# A nanobody against a TusA family sulfurtransferase

The target was a TusA family sulfurtransferase from Alkalihalobacterium.

Target sequence: MMMLVQENVTIINAKGAFCPGPLVELMKKAKTANGGDVLELWTNEEGSLKDVPEWAKKFNHDYIGQEKEDGYYRIQVRINK

Starting nanobody (VHH): QVQLQESGGGLVQAGGSLRLSCAASGRTSIIHFIGWFRQAPGKEREFVATVKWNSDLTVYADFVKGRFTLSRDNAKNMVYLQMNSLKPEDTAVYYCGASVSSLVSIHSDRFDYWGQGTQVTVSS

The site combined a strand surface, including target V38, D62 to E67, R74, Q76 and R78, with the target's N-terminal loop, L4 to N8. Numbering is sequential along each chain, and residues are the binder's unless marked as the target's. All structures and outcomes here are a model's predictions, untested by experiment.

## CDR3 on the strands

Round 1, L103Y+V104T+I106Y, was predicted to bind far worse than the start. L103 had lain across target G65, Q66, E67, R74 and Q76, V104 against target V38 and I64, and I106 against target Q6. The variant could not be placed reliably. Bulky rings or a hydroxyl on a nonpolar patch may have been responsible.

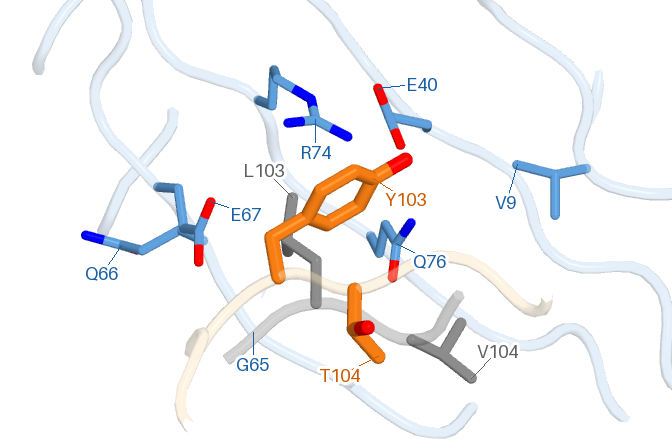
L103Y and V104T laid onto the earlier pose near target E67, R74 and Q76, with old side chains gray, new ones orange and target residues blue. Throughout, dashed lines are the polar contacts of just the one model drawn; a bond that most other predictions lack is treated as absent in the text.

## CDR2 beside target I64

In round 2, L57I was predicted to improve binding and became the running best. Isoleucine kept leucine's contacts with target D62 and I64 and also reached target R78, while Y60 gained a backbone hydrogen bond to target N8. Branching nearer the backbone probably suited this surface.

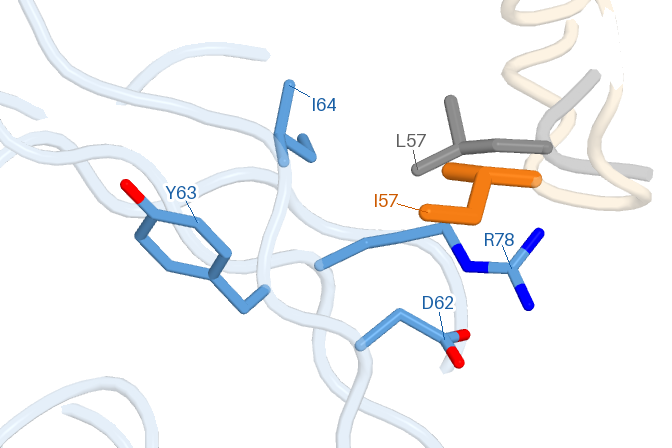
L57I beside target D62, I64 and R78.

## Around the target's N-terminal loop

The calculation favored I106T+R110K in round 3, and both were carried forward. I106 had rested on target E7, whereas threonine only grazed target V5 to E7. Neither residue at 110 had a stable partner, and V104 shifted from target V38 to I64. A small polar residue may suit this largely polar loop, though the replacements were not separated.

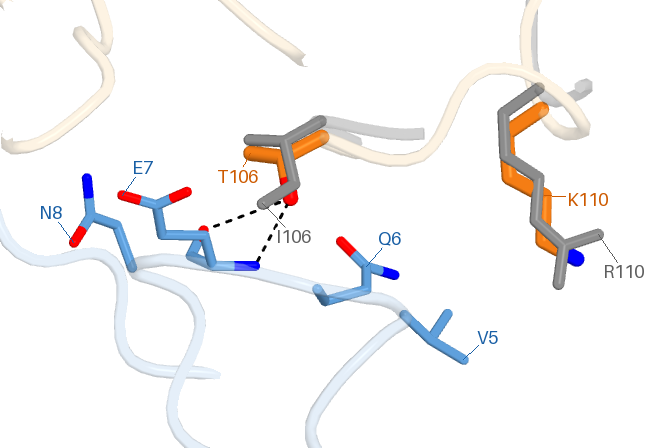
I106T and R110K with target V5 to N8.

Round 4, D109E, was predicted to be neutral and was not kept. Neither acid engaged the target steadily from this CDR3 position, and the Y60 bond to target N8 disappeared at no evident cost.

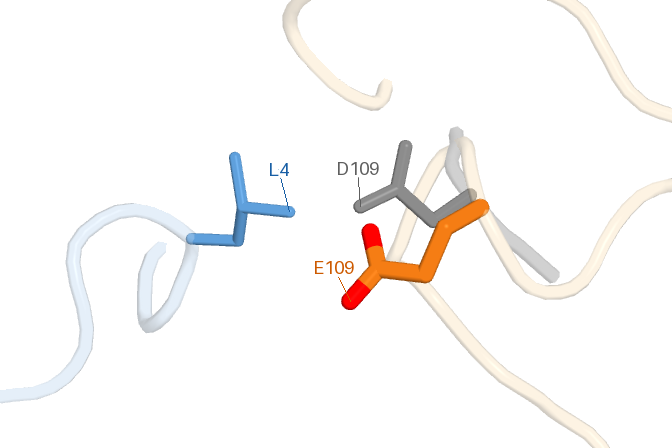
D109E with target L4.

I57L+T58R+T106D, in round 5, was strongly disfavored. Aspartate hydrogen-bonded to the backbone of target E7 and N8, but position 57 lost target R78, and position 58 kept only its backbone bond to that residue. An arginine beside the target's arginine may have added repulsion to a loosened CDR2 contact.

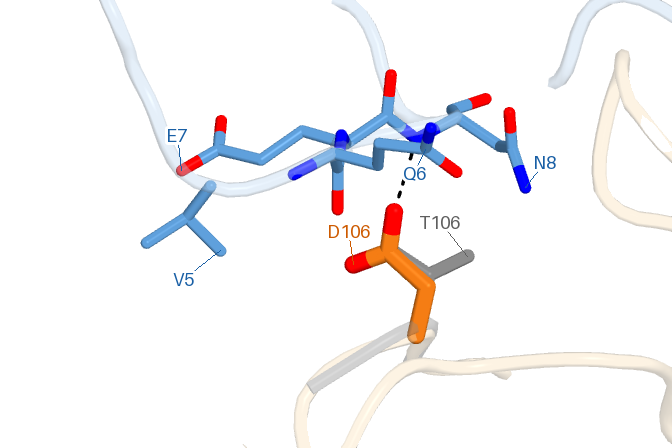
T106D beside target Q6, E7 and N8.

## The strand from target I64 to E67

Round 6 tried S101A+S102L, which was predicted to be tolerated and left the running best unchanged. The serines' hydrogen bonds to target Q66 and E67 were lost, while leucine leaned on target E67 and H107 met target L4. New packing perhaps offset the lost polar contacts.

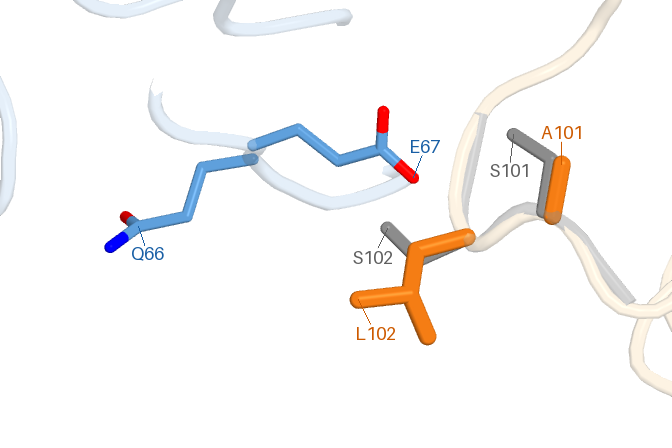
S101A and S102L beside target Q66 and E67.

In round 7, K52Y+V104I+S105R was predicted to impair binding severely. K52 had bonded to the backbone of target I64, V104 had touched its side chain, and S105 had been free. No dependable arrangement emerged for the variant. Losing lysine's amine, a good donor to backbone carbonyls, was one plausible cause.

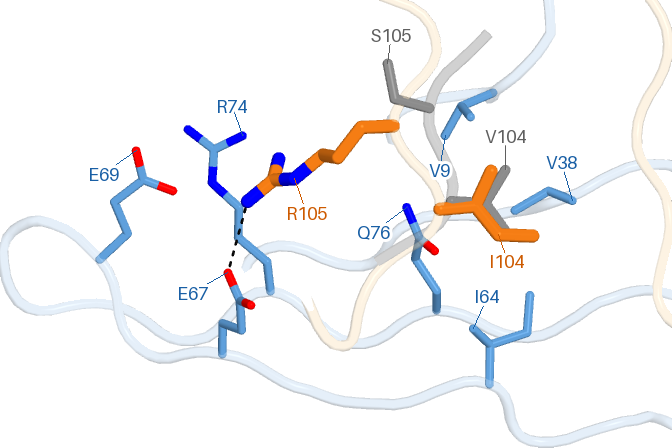
V104I and S105R with target V38, I64, R74 and Q76.

T58G+V59D+S102K+T106R made little predicted difference in round 8 and was set aside. The backbone bonds from 58 and 102 to target R78 and E67 survived, as such bonds can when side chains change. Position 59 left target V38 and I57 left target R78, but R106 settled against target Q6 and N8, possibly compensating.

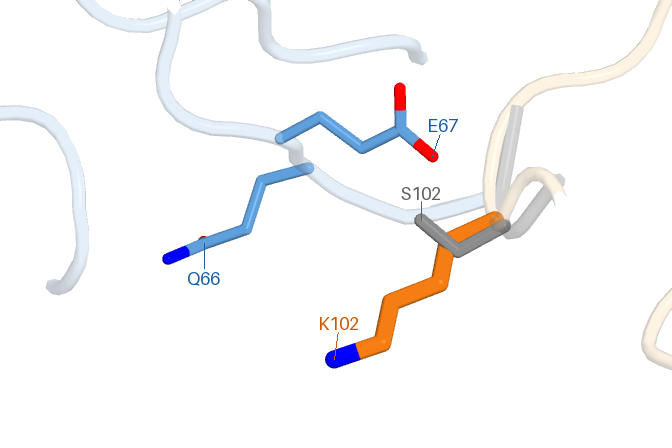
S102K beside target Q66 and E67.

## CDR3 between strands and loop

Round 9, N54D+S99T+T106R+H107S, was predicted to bind worse. Positions 54 and 99 had no lasting contacts before or after. R106 lay against target E7 and N8, and position 107 traded a faint touch on target L4 and V5 for one on target E7. These contacts offered no clear explanation.

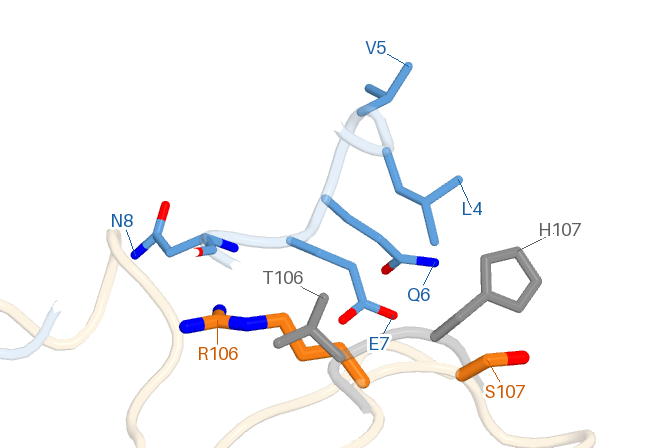
T106R and H107S along target L4 to N8.

Round 10, V104I+S105G+D109E, was predicted to bind better and became the running best. I104 retained valine's contact with target I64 and backbone bond to target Q76, and G105 skimmed target Q6. E109 and H107 now met target L4, K110 target Q6, and F33 target I64. Since D109E alone had been neutral, the larger side chain at 104 or glycine's flexibility may have helped reseat CDR3.

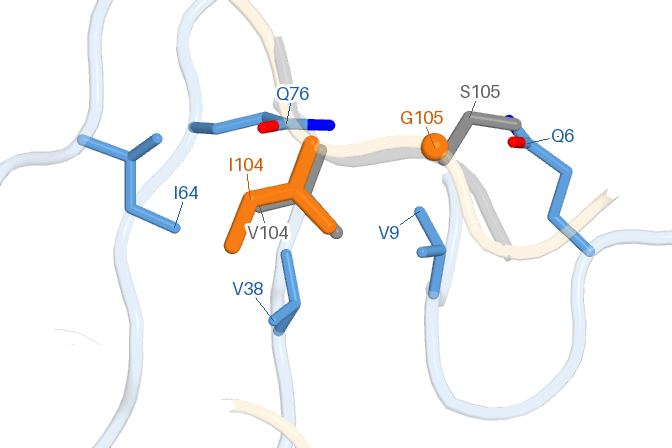
V104I and S105G with target Q6, V38, I64 and Q76.

The calculation disfavored S102P+T106L+H107A+S108A in round 11. By now T106 hydrogen-bonded to target Q6 and E7, and leucine exchanged those bonds for packing along target E7 to V9. A107 lost target L4, P102 touched target E67 without serine's backbone bond, and 108 stayed free. Nonpolar contact may have been a poor substitute for hydrogen bonds to the loop.

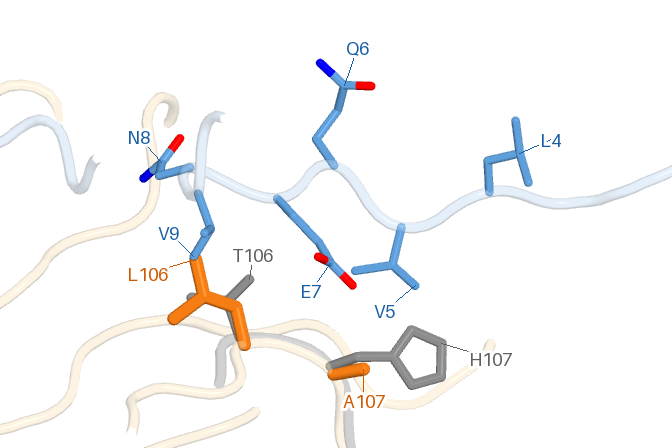
T106L and H107A along target L4 to V9.

In round 12, S99T+G105Q+T106L+H107A was predicted to be deleterious. T99 had no steady partner, and Q105 brushed target R74 instead of Q6. The T106 bonds and the contact between H107 and target L4 were again lost, suggesting that the hold on the loop mattered, although neither replacement was isolated.

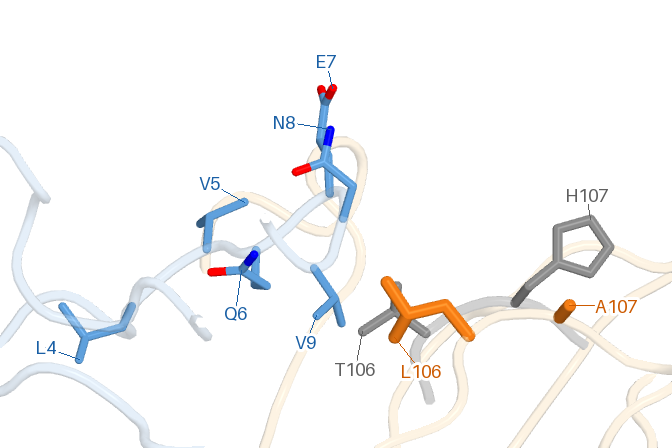
T106L and H107A with target L4, Q6, E7 and V9.

## Polar partners of the strands

F33Y+K52E+S101A+I104L, in round 13, was predicted to be very damaging. F33, K52 and I104 had converged on target I64, and S101 had bonded to target E67. The variant's position was uncertain. As in round 7, K52 had been replaced, here by an acid unable to donate its hydrogen bond, but the other replacements could have contributed.

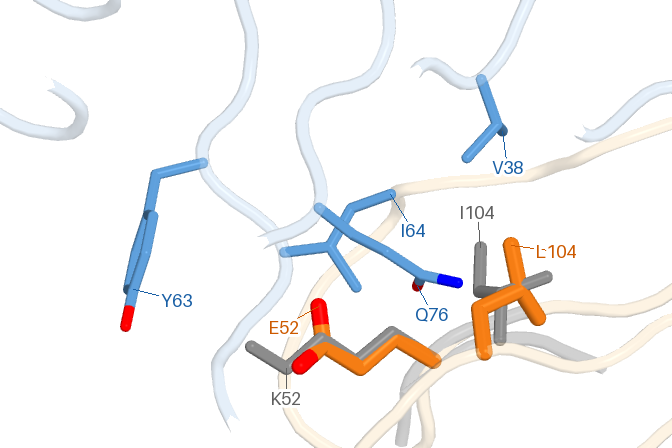
I104L and K52E laid onto the earlier pose near target V38, I64 and Q76.

Round 14 brought I57T+S101D+G105K+T106E, and predicted binding fell sharply. No trustworthy complex was obtained. Judging from the old contacts, acids at 101 and 106 would have faced target E67 and E7, inviting repulsion, while threonine offered target D62 and R78 less packing surface than I57.

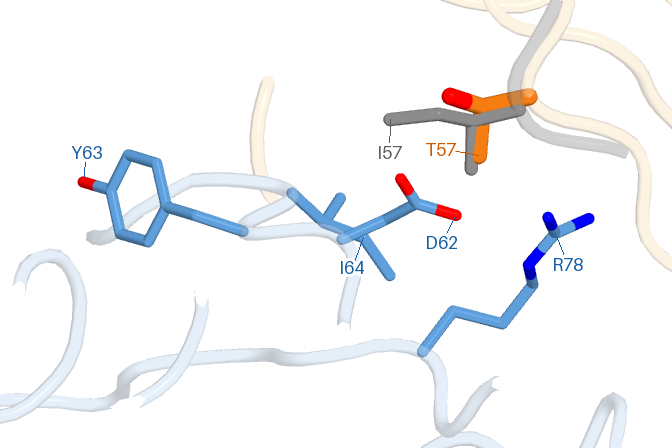
I57T laid onto the earlier pose near target D62, I64 and R78.

## The start of CDR3 and its neighbors

S99T alone, in round 15, was predicted to impair binding. Neither residue held a target contact, so the cause may have been indirect, such as the extra methyl disturbing CDR3. This replacement could also have contributed in rounds 9 and 12.

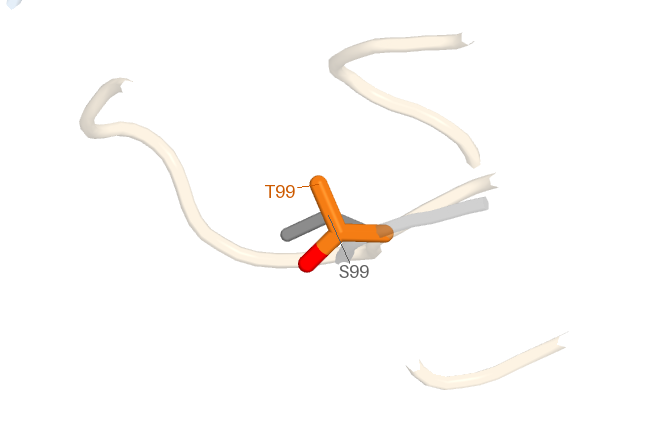
S99T, with no target residue close enough to draw.

Round 16, H32K+S102P+H107A, was disfavored by the calculation. Position 32 in CDR1 remained unengaged. Proline, lacking an amide hydrogen, touched target E67 without the backbone bond, and S101 lost its bond there too. A107 gave up target L4, and T106 its bond to target Q6.

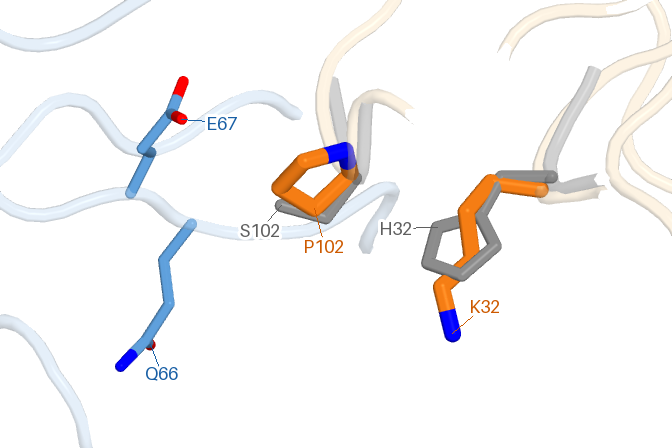
S102P and H32K with target Q66 and E67.

For S55T+S102P+H107A, in round 17, the prediction was weaker binding. Position 55 in CDR2 found no partner either way, P102 behaved as before, and position 107 moved from target L4 to V5. Suspicion fell on the two replacements shared with round 16.

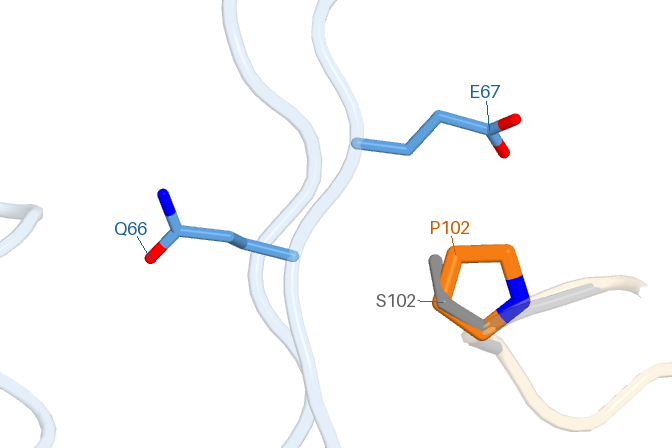
S102P beside target Q66 and E67.

In round 18, V100L+S102P was predicted to be neutral and was not adopted. Position 100 stayed out of steady contact, and proline rested on target E67, which lost its bonds to 101 and 102. Proline therefore seemed tolerable, making H107A the likelier liability in the preceding two rounds.

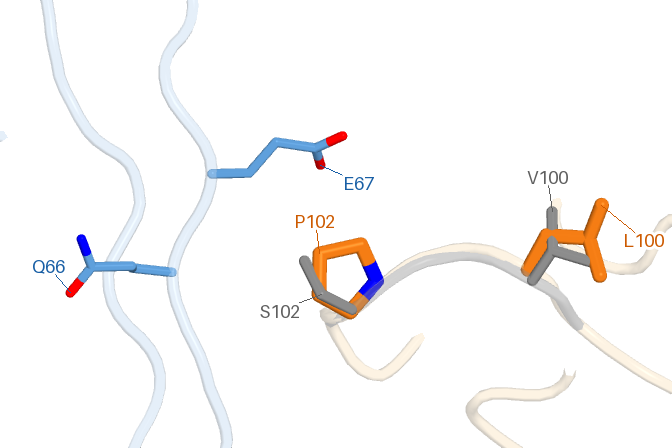
S102P and V100L with target Q66 and E67.

F33S+S102P+S108A+F111Y, in round 19, was predicted to be advantageous and was kept. Serine gave up the contact between F33 and target I64, against which K52 and I57 now packed. P102 lay on target E67, this time with the S101 bond intact, while 108 and 111 remained without partners. Removing the ring may have let CDR2 close in, but no single replacement could be credited.

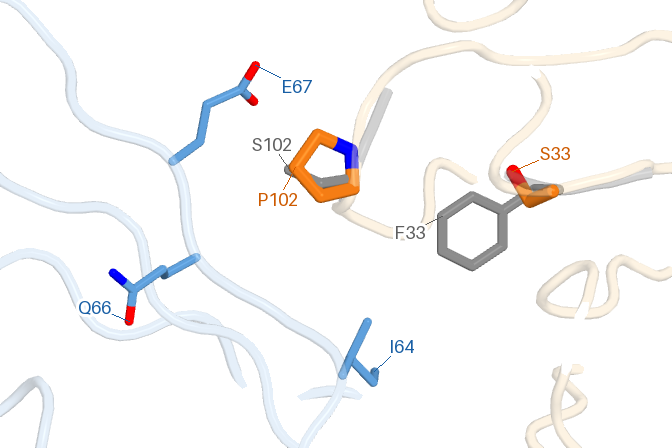
S102P and F33S with target I64, Q66 and E67.

## The whole interface

The overall best came from round 19 and carried F33S+L57I+S102P+V104I+S105G+I106T+S108A+D109E+R110K+F111Y. It was predicted to bind far better than the start, with a confidently modelled interface.

Final sequence: QVQLQESGGGLVQAGGSLRLSCAASGRTSIIHSIGWFRQAPGKEREFVATVKWNSDITVYADFVKGRFTLSRDNAKNMVYLQMNSLKPEDTAVYYCGASVSPLIGTHAEKYDYWGQGTQVTVSS

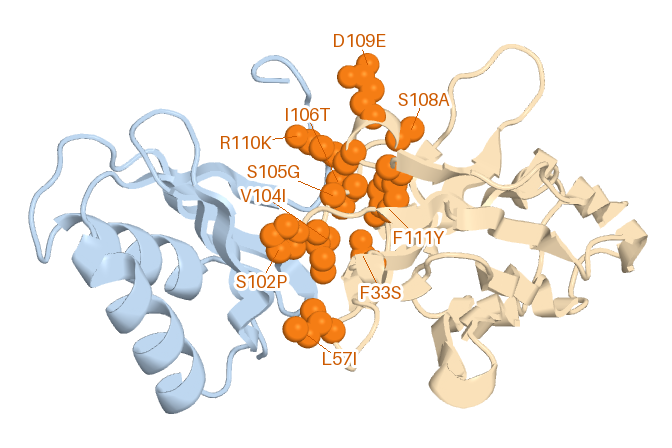
The final complex, target pale blue and binder pale orange, with side chains that differ from the start as orange spheres.

On the strands, the predictions favored aliphatic side chains: I57 and I104 around target I64, V59 on target V38, and L103 across target G65 to E67, R74 and Q76. Hydrogen bonds flanked them, from K52 to the backbone of target I64, S101 to target E67, and the backbones of 58 and 104 to target R78 and Q76. Position 102 accepted varied side chains. At the loop, they favored a small polar T106 beside target Q6 and E7, and the H107 ring on target L4.

The predictions argued against threonine at 99 and, less certainly because these came in combinations, against replacing K52, shrinking H107, putting tyrosine at 103 or 106 or leucine at 106, and placing like charges opposite target E7, E67 or R78.